Student: What is the target, and where does the antibody sit on it?

Tutor: It is a stage 0 sporulation protein A homolog from Eubacteriales, possibly just one domain. The site spans helical surfaces and neighbouring loops, mixing hydrophobic and acidic side chains.

Student: Here is the target sequence: MKRILIVDDSPDFLDALSYILKKHYEVTTAGGVAEAKAGLLTSAFDVICSDYYMADGTGLDLLEFCKQEKISVSFILMSATWEQHIVIEAKLYGAVFVEKTDSDLLSVIRENAD

And here is the starting antibody Fv: VH: QVQLVQSGAEVKKPGASVKVSCKASGYNFVMDNMHWVRQAPGQGLEWMGYIKALDGKTEYNQKFKDRVTMTRDTSTSTVYMELSSLRSEDTAVYYCARDHILELEEYYWGQGTLVTVSS VL: DVVMTQSPLSLPVTLGQPASISCRSSQSLLNRYGNNELHWFQQRPGQSPRRLIYKASNRSSGVPDRFSGSGSGTDFTLKISRVEAEDVGVYYCSQSLKKPETFGGGTKVEIK

Predicted starting complex, target first:
Amino acid sequence: MKRILIVDDSPDFLDALSYILKKHYEVTTAGGVAEAKAGLLTSAFDVICSDYYMADGTGLDLLEFCKQEKISVSFILMSATWEQHIVIEAKLYGAVFVEKTDSDLLSVIRENAD
Amino acid sequence: QVQLVQSGAEVKKPGASVKVSCKASGYNFVMDNMHWVRQAPGQGLEWMGYIKALDGKTEYNQKFKDRVTMTRDTSTSTVYMELSSLRSEDTAVYYCARDHILELEEYYWGQGTLVTVSS
Amino acid sequence: DVVMTQSPLSLPVTLGQPASISCRSSQSLLNRYGNNELHWFQQRPGQSPRRLIYKASNRSSGVPDRFSGSGSGTDFTLKISRVEAEDVGVYYCSQSLKKPETFGGGTKVEIK
């Protein structure tokens, strides 16, 4: 069973996405960058889905942390809105970008987990 | 079971406004994109816009020239569509439709709300 | 706006026979993830629309398997393998790739 870390500071979003993904995956949630870093140091994940804007940092900070710590994970950056600089940053770091309200969100996650 | 229940039919005079409600029953409202589509008598379907339950952001069909406003109330799982400066050609059945981003197989329409604009 | 053109506009059918409805868009409906943002709806007389097919070829929940969708880019087809009496109504294609989202003009299916 593949393991997915979802990082977002919206509890409602975390609950909604986790509920669906738990049917097929082992899901762990984190409410921000610091909590996500702690989880990444203590557990291995196949996929991380991280919001970009969070109260304690960005999804880019987390992606850079994964690179610095040599953590091998498929990284998906999410944002509530499409912003060109986020898309460019995701591509530069080898991450996948998707909007949080995109009807392809779940298929993007599954494609990167399977 | 997910259902969308809309407010009742309305009769309005030209120049007035109408506000139609659409209440979602079920869970996962936060991941809904709620669309409004209208159908004039004997005509096809016309997309008016949608509102994202997640953050309340909207996209409108420019045809309505800022006459349309969509809002949502997450505590009651209800979306609203207000159309102002009504004209006789706005006579139509107005539907809300649920586009759930995580449960793509599940797509629901409200029962429709007839709005009649007549002098 | 993306123009959605359906054919035929009227489709008299015989019970138990196949039926086919065409939908053509004025521009490609392929999104950046490789999925077609093309959907099919059925509206039975006096009822709200019901979605049959999403993203060109996926059946919505509760839709009988006699309904199928195919096509990509600009050309799409809805097929009914064996028409039943309950299939009477108007069928619409729609696109969700570009705003405003747009519908085809409809295809009225009637039993001969």

How should I read the results?

Tutor: All structures and outcomes are computed predictions about the interface, not measurements. Antibody residues carry HC or LC for heavy or light chain, and unprefixed residues are the target's. Numbering runs sequentially along each chain. Each round modifies the best design so far and is compared with it.

Student: What happens with HC L54Y + LC K55S?

Tutor: The pair is predicted to be strongly deleterious, and no reliable pose emerges. In the starting design, HC L54 rests against F13, K100 and T101, while LC K55 hydrogen-bonds to S103 and forms a salt bridge with D104. Tyrosine may crowd the first spot, and serine lacks the charge for the second, but their effects can't be separated.

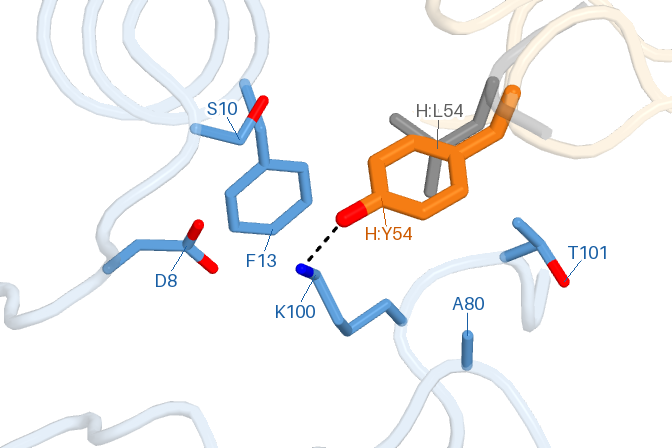
HC L54Y near F13, K100 and T101, with the old side chain gray, the new one orange and target residues blue. Dashes in these pictures mark polar contacts in a single prediction; the description keeps to bonds found in a majority of the models.

Student: What about HC D55R + HC L102R + LC Y33K?

Tutor: This ranks far lower, again without a dependable placement. HC D55 only grazes A80, and LC Y33 lies against D104 and V108. HC L102 covers A16, L17 and I20, a hydrophobic patch that would plausibly be a poor home for charged arginine.

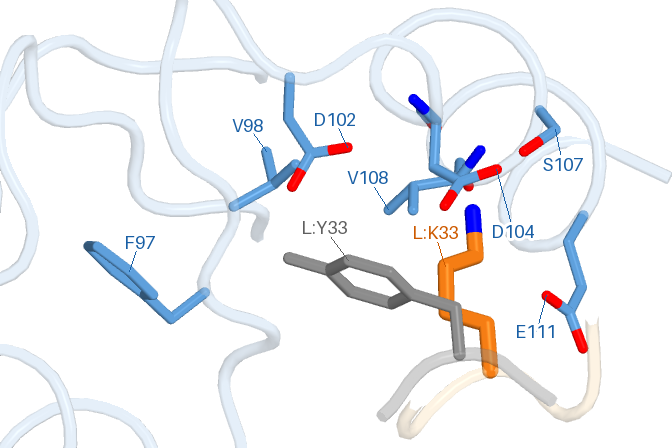
LC Y33K near D104 and V108, with the variant laid onto the earlier design's pose.

Student: And HC Y27N + HC I101V + LC N31L?

Tutor: It ranks far lower, and its pose is uncertain. HC Y27 has no consistent target contact, while HC I101 lies along T101, D102 and S103. Leucine cannot reproduce LC N31's hydrogen bond to D104, though no single mutation can be blamed.

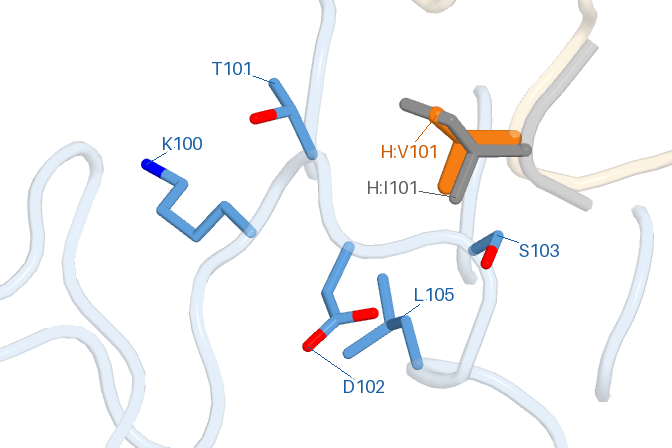
HC I101V beside T101, D102 and S103.

Student: How does HC K52F do alone?

Tutor: It is predicted to be deleterious, so the starting design stays. Phenylalanine still touches T101 but cannot make lysine's hydrogen bond to it, and HC L54 loses contact with K100. The ring seems not to repay those losses here.

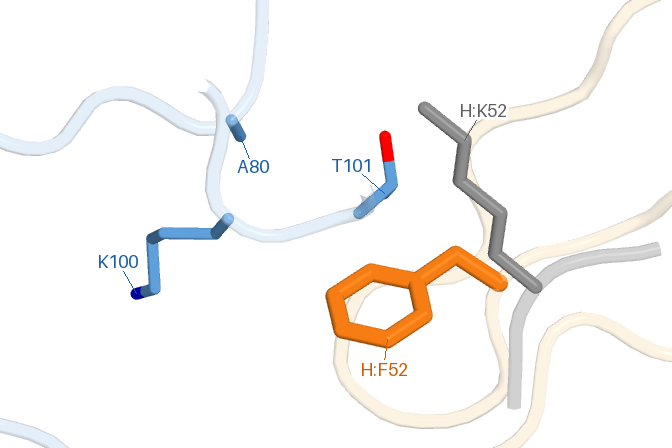
HC K52F near K100 and T101.

Student: What about HC K52F + HC I101V + LC N31K?

Tutor: That ranks higher and becomes the best design so far. HC F52 lies against both K100 and T101. HC V101 keeps T101 and trades D102 and S103 for hydrophobic L105. LC K31 exchanges asparagine's hydrogen bond to D104 for a salt bridge with D102, and LC R32 now pairs with D104, although LC Y33 and LC N35 let go of it.

Positive charge plausibly suits this acidic stretch. Since HC K52F alone ranks lower, the gain appears to need one or both companions.

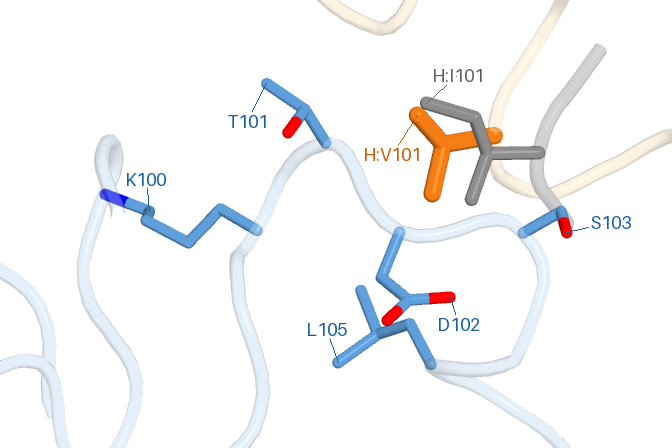
HC I101V near T101 and L105.

Student: What does HC D99E do?

Tutor: It is predicted to be beneficial and is carried forward. Aspartate has no consistent target contact, whereas the longer glutamate just brushes S103. Meanwhile HC M31 loses A16. These contacts hardly explain the gain.

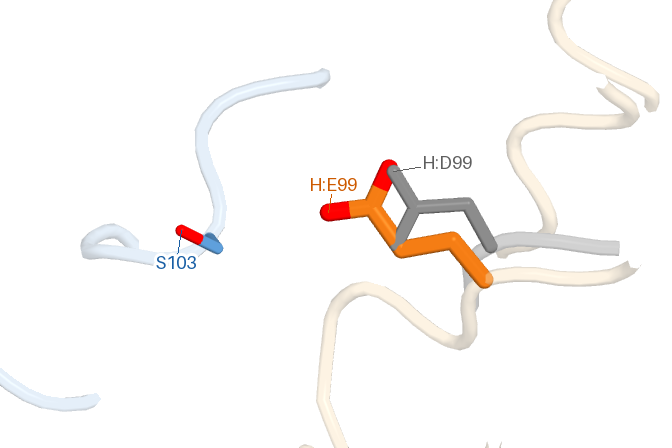
HC D99E beside S103.

Student: How about HC V30I + LC S60D?

Tutor: The pair ranks lower. HC V30 sits against D12, but isoleucine only skims it, and LC position 60 makes no regular contact either way. HC M31 regains A16, while HC F52 loses K100.

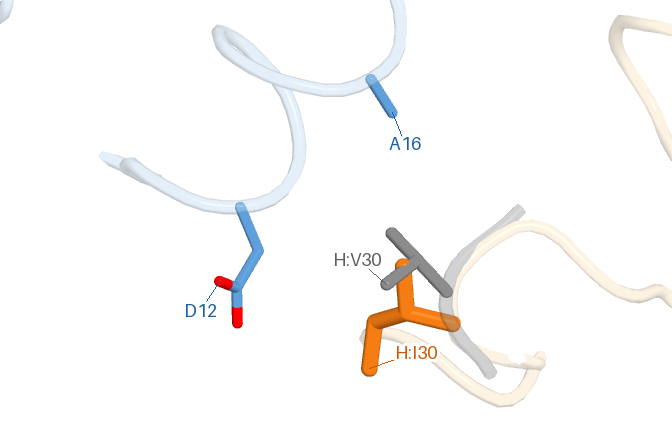
HC V30I near D12 and A16.

Student: And HC V30I + HC K57H?

Tutor: This is predicted to be deleterious. HC I30 keeps the D12 contact, and HC M31 regains A16. HC K57 touches A80 and T81, but histidine retains only T81. Either mutation could be responsible.

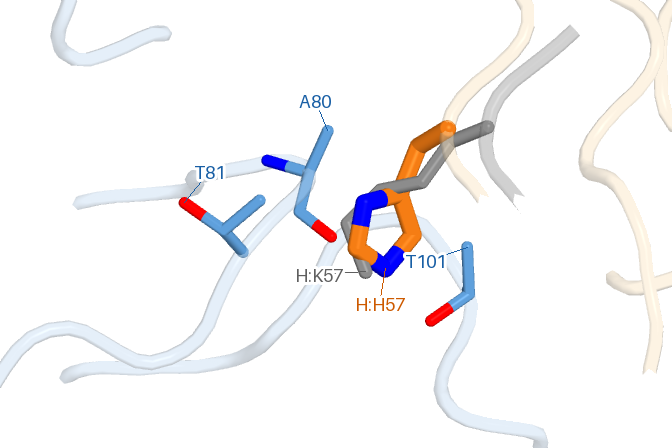
HC K57H near A80 and T81.

Student: What comes of HC F52K + HC K57Q + HC V101I?

Tutor: A far lower ranking. HC K52 recovers its hydrogen bond to T101 but lacks the ring's contact with K100. HC Q57 loses A80 and scarcely reaches T81, and HC I101 loses L105. Thinner packing around these loops may outweigh the restored bond.

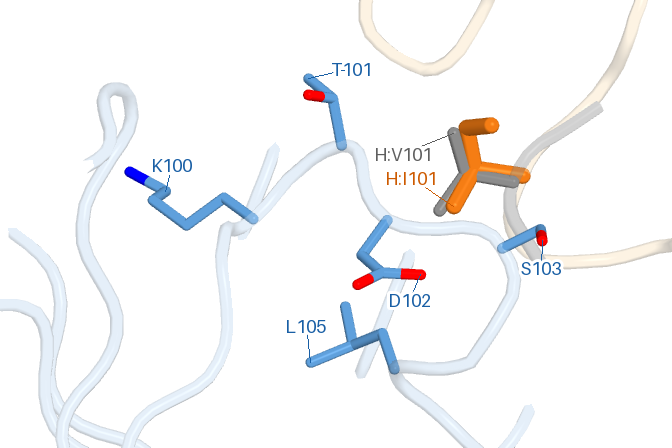
HC V101I near T101 and L105.

Student: What about HC Y50R + HC E99D + LC K31Y?

Tutor: The combination is predicted to be strongly deleterious. HC R50 touches T101 as tyrosine does, and HC D99 falls short of S103. LC Y31 hydrogen-bonds to D102 and lies against D102 and D104, but lysine's salt bridges to them are gone. LC R32 also gives up its bridge to D104, contacting V98 and the F97 backbone instead. Lost charge pairing is a likely contributor, as is undoing HC D99E.

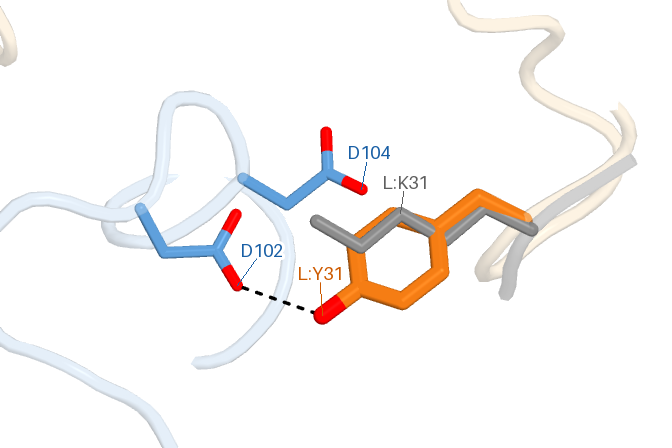
LC K31Y beside D102 and D104.

Student: How does HC V30I fare by itself?

Tutor: It ranks lower. Isoleucine still meets D12, but HC F52 loses K100, so the added bulk may shift the fit. This mutation could account for some of the decline in both earlier pairs containing it.

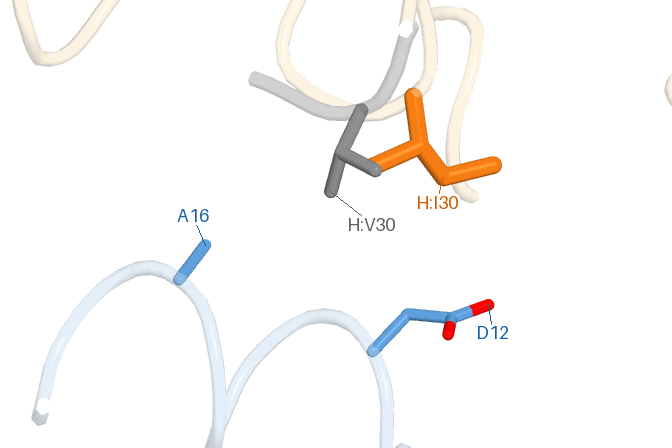
HC V30I near D12 and A16.

Student: And HC E99N + HC L104H + LC K55H?

Tutor: These rank far lower. HC N99 no longer reaches S103, while HC H104 touches it as leucine does. LC H55 only grazes S103, losing lysine's hydrogen bond there and its salt bridge with D104. Histidine is shorter and mostly uncharged, so it is probably a poor substitute. Despite some new contacts elsewhere, HC N33, HC F52 and HC V101 also lose their holds on the T101 backbone, K100 and L105, respectively.

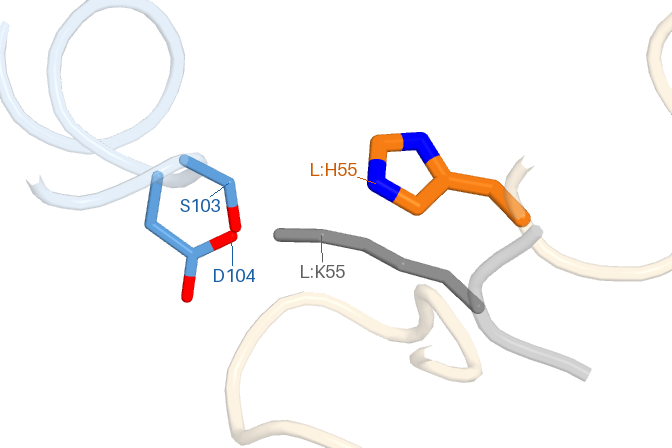
LC K55H near S103 and D104.

Student: What happens with HC K57H + LC E101Y?

Tutor: The pair is predicted to be beneficial, making it the best design so far. HC H57 keeps lysine's contacts with both A80 and T81 this time. Neither glutamate nor tyrosine at LC position 101 consistently touches the target. Removing a negative charge might help against an acidic site, but the contacts don't explain the gain, and neither mutation is tested alone.

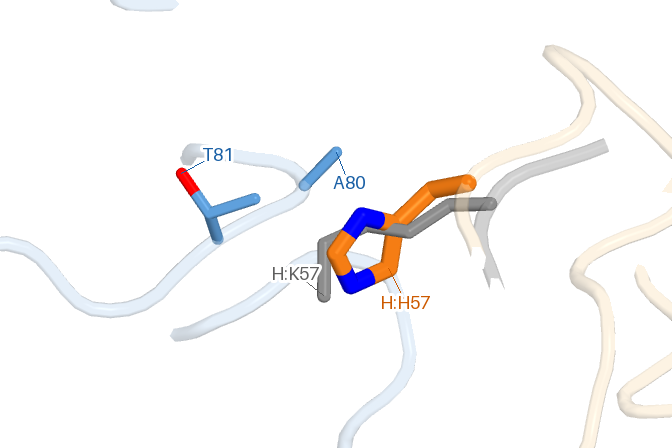
HC K57H beside A80 and T81.

Student: What about LC K31S + LC Y33R?

Tutor: That ranks lower. LC S31 merely brushes D104. LC R33 forms salt bridges with D102 and D104, hydrogen-bonds to the F97 backbone and keeps V108, but gives up tyrosine's contacts with S107 and E111. Both LC position 31 and LC R32 lose their salt bridges, so the new arginine seems to replace existing charge pairing rather than add to it.

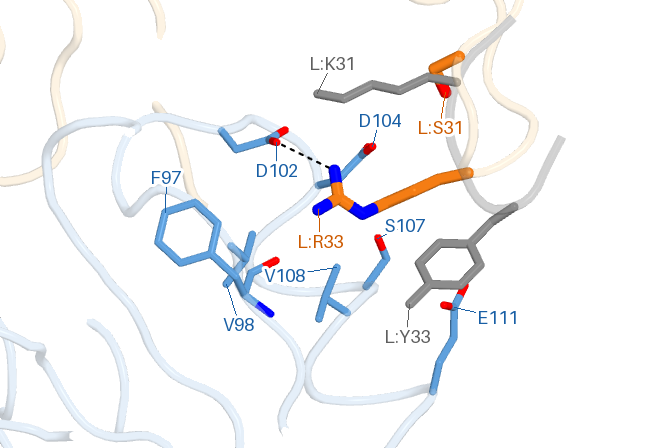
LC K31S + LC Y33R near F97, D102, D104 and V108.

Student: And HC F52Q + HC V101Y?

Tutor: The prediction is strongly deleterious. HC Q52 hydrogen-bonds to T101 and the A80 backbone but loses K100. HC Y101 keeps T101 and meets F13 instead of L105. HC M31 and HC N33 gain contacts, yet HC Y50 comes away from T101 and LC R32 from D102. The new hydrogen bonds apparently don't make up for the disturbed fit.

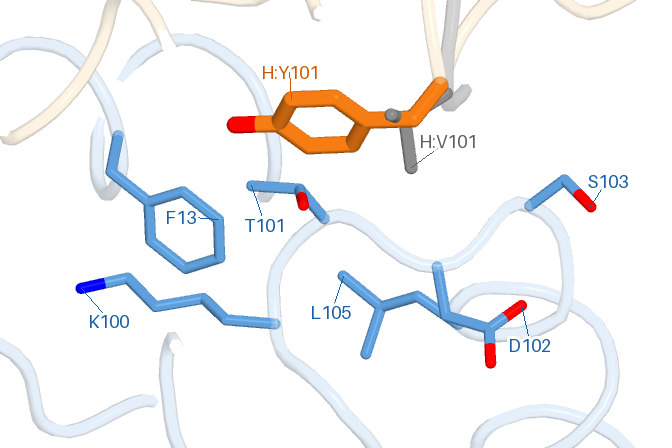
HC V101Y near F13, T101 and L105.

Student: How about HC V101I + LC K31D + LC R32K?

Tutor: It ranks far lower. HC I101 again loses L105. LC D31 puts a negative charge near D104, where lysine forms a salt bridge, which probably causes repulsion. LC K32, though still positive, keeps none of arginine's contacts with D102, D104 or V108. LC Y33 also shifts from S107 and E111 toward D104.

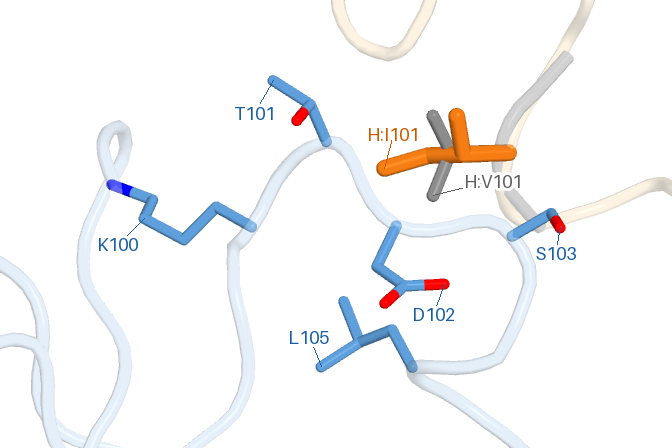
HC V101I near T101 and L105.

Student: Which design is best overall?

Tutor: The one carrying HC K52F + HC K57H + HC D99E + HC I101V + LC N31K + LC E101Y. It ranks far higher than the start, and its interface is predicted with confidence.

Its sequence is: VH: QVQLVQSGAEVKKPGASVKVSCKASGYNFVMDNMHWVRQAPGQGLEWMGYIFALDGHTEYNQKFKDRVTMTRDTSTSTVYMELSSLRSEDTAVYYCAREHVLELEEYYWGQGTLVTVSS VL: DVVMTQSPLSLPVTLGQPASISCRSSQSLLKRYGNNELHWFQQRPGQSPRRLIYKASNRSSGVPDRFSGSGSGTDFTLKISRVEAEDVGVYYCSQSLKKPYTFGGGTKVEIK

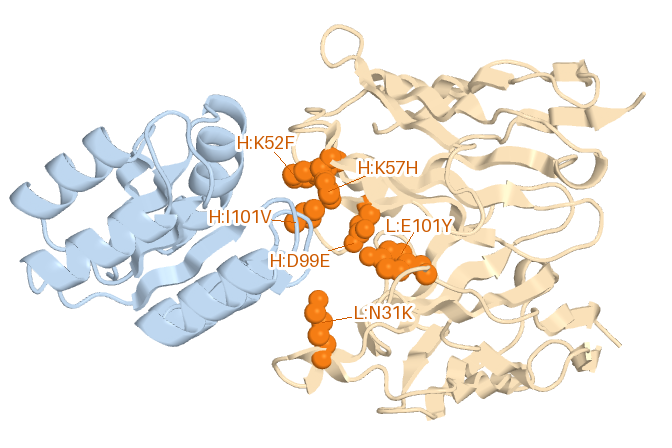
The whole final complex, with the target pale blue, the antibody pale orange and side chains that differ from the start as orange spheres.

Student: What does this target want from a binder?

Tutor: The predictions favor long, positive side chains around D102 and D104, supplied by LC K31, LC R32 and LC K55, with LC Y33 lying along S107, V108 and E111. They also favor close packing around T101: aromatic HC Y50, HC F52 reaching K100, and compact HC V101 reaching L105, though the last two are supported only in combination. HC N33 adds a backbone hydrogen bond there.

Hydrophobic HC L102 covers A16, L17 and I20, while HC M31 and HC L54 cover F13, although no round isolates their contributions. At the edge, HC H57 meets A80 and T81, and glutamate is preferred to aspartate at HC position 99.

The predictions argue against isoleucine at HC position 30. More tentatively, they disfavor extra bulk at HC position 101, charge against the hydrophobic patch, and neutral or acidic replacements for the lysines facing D102 and D104.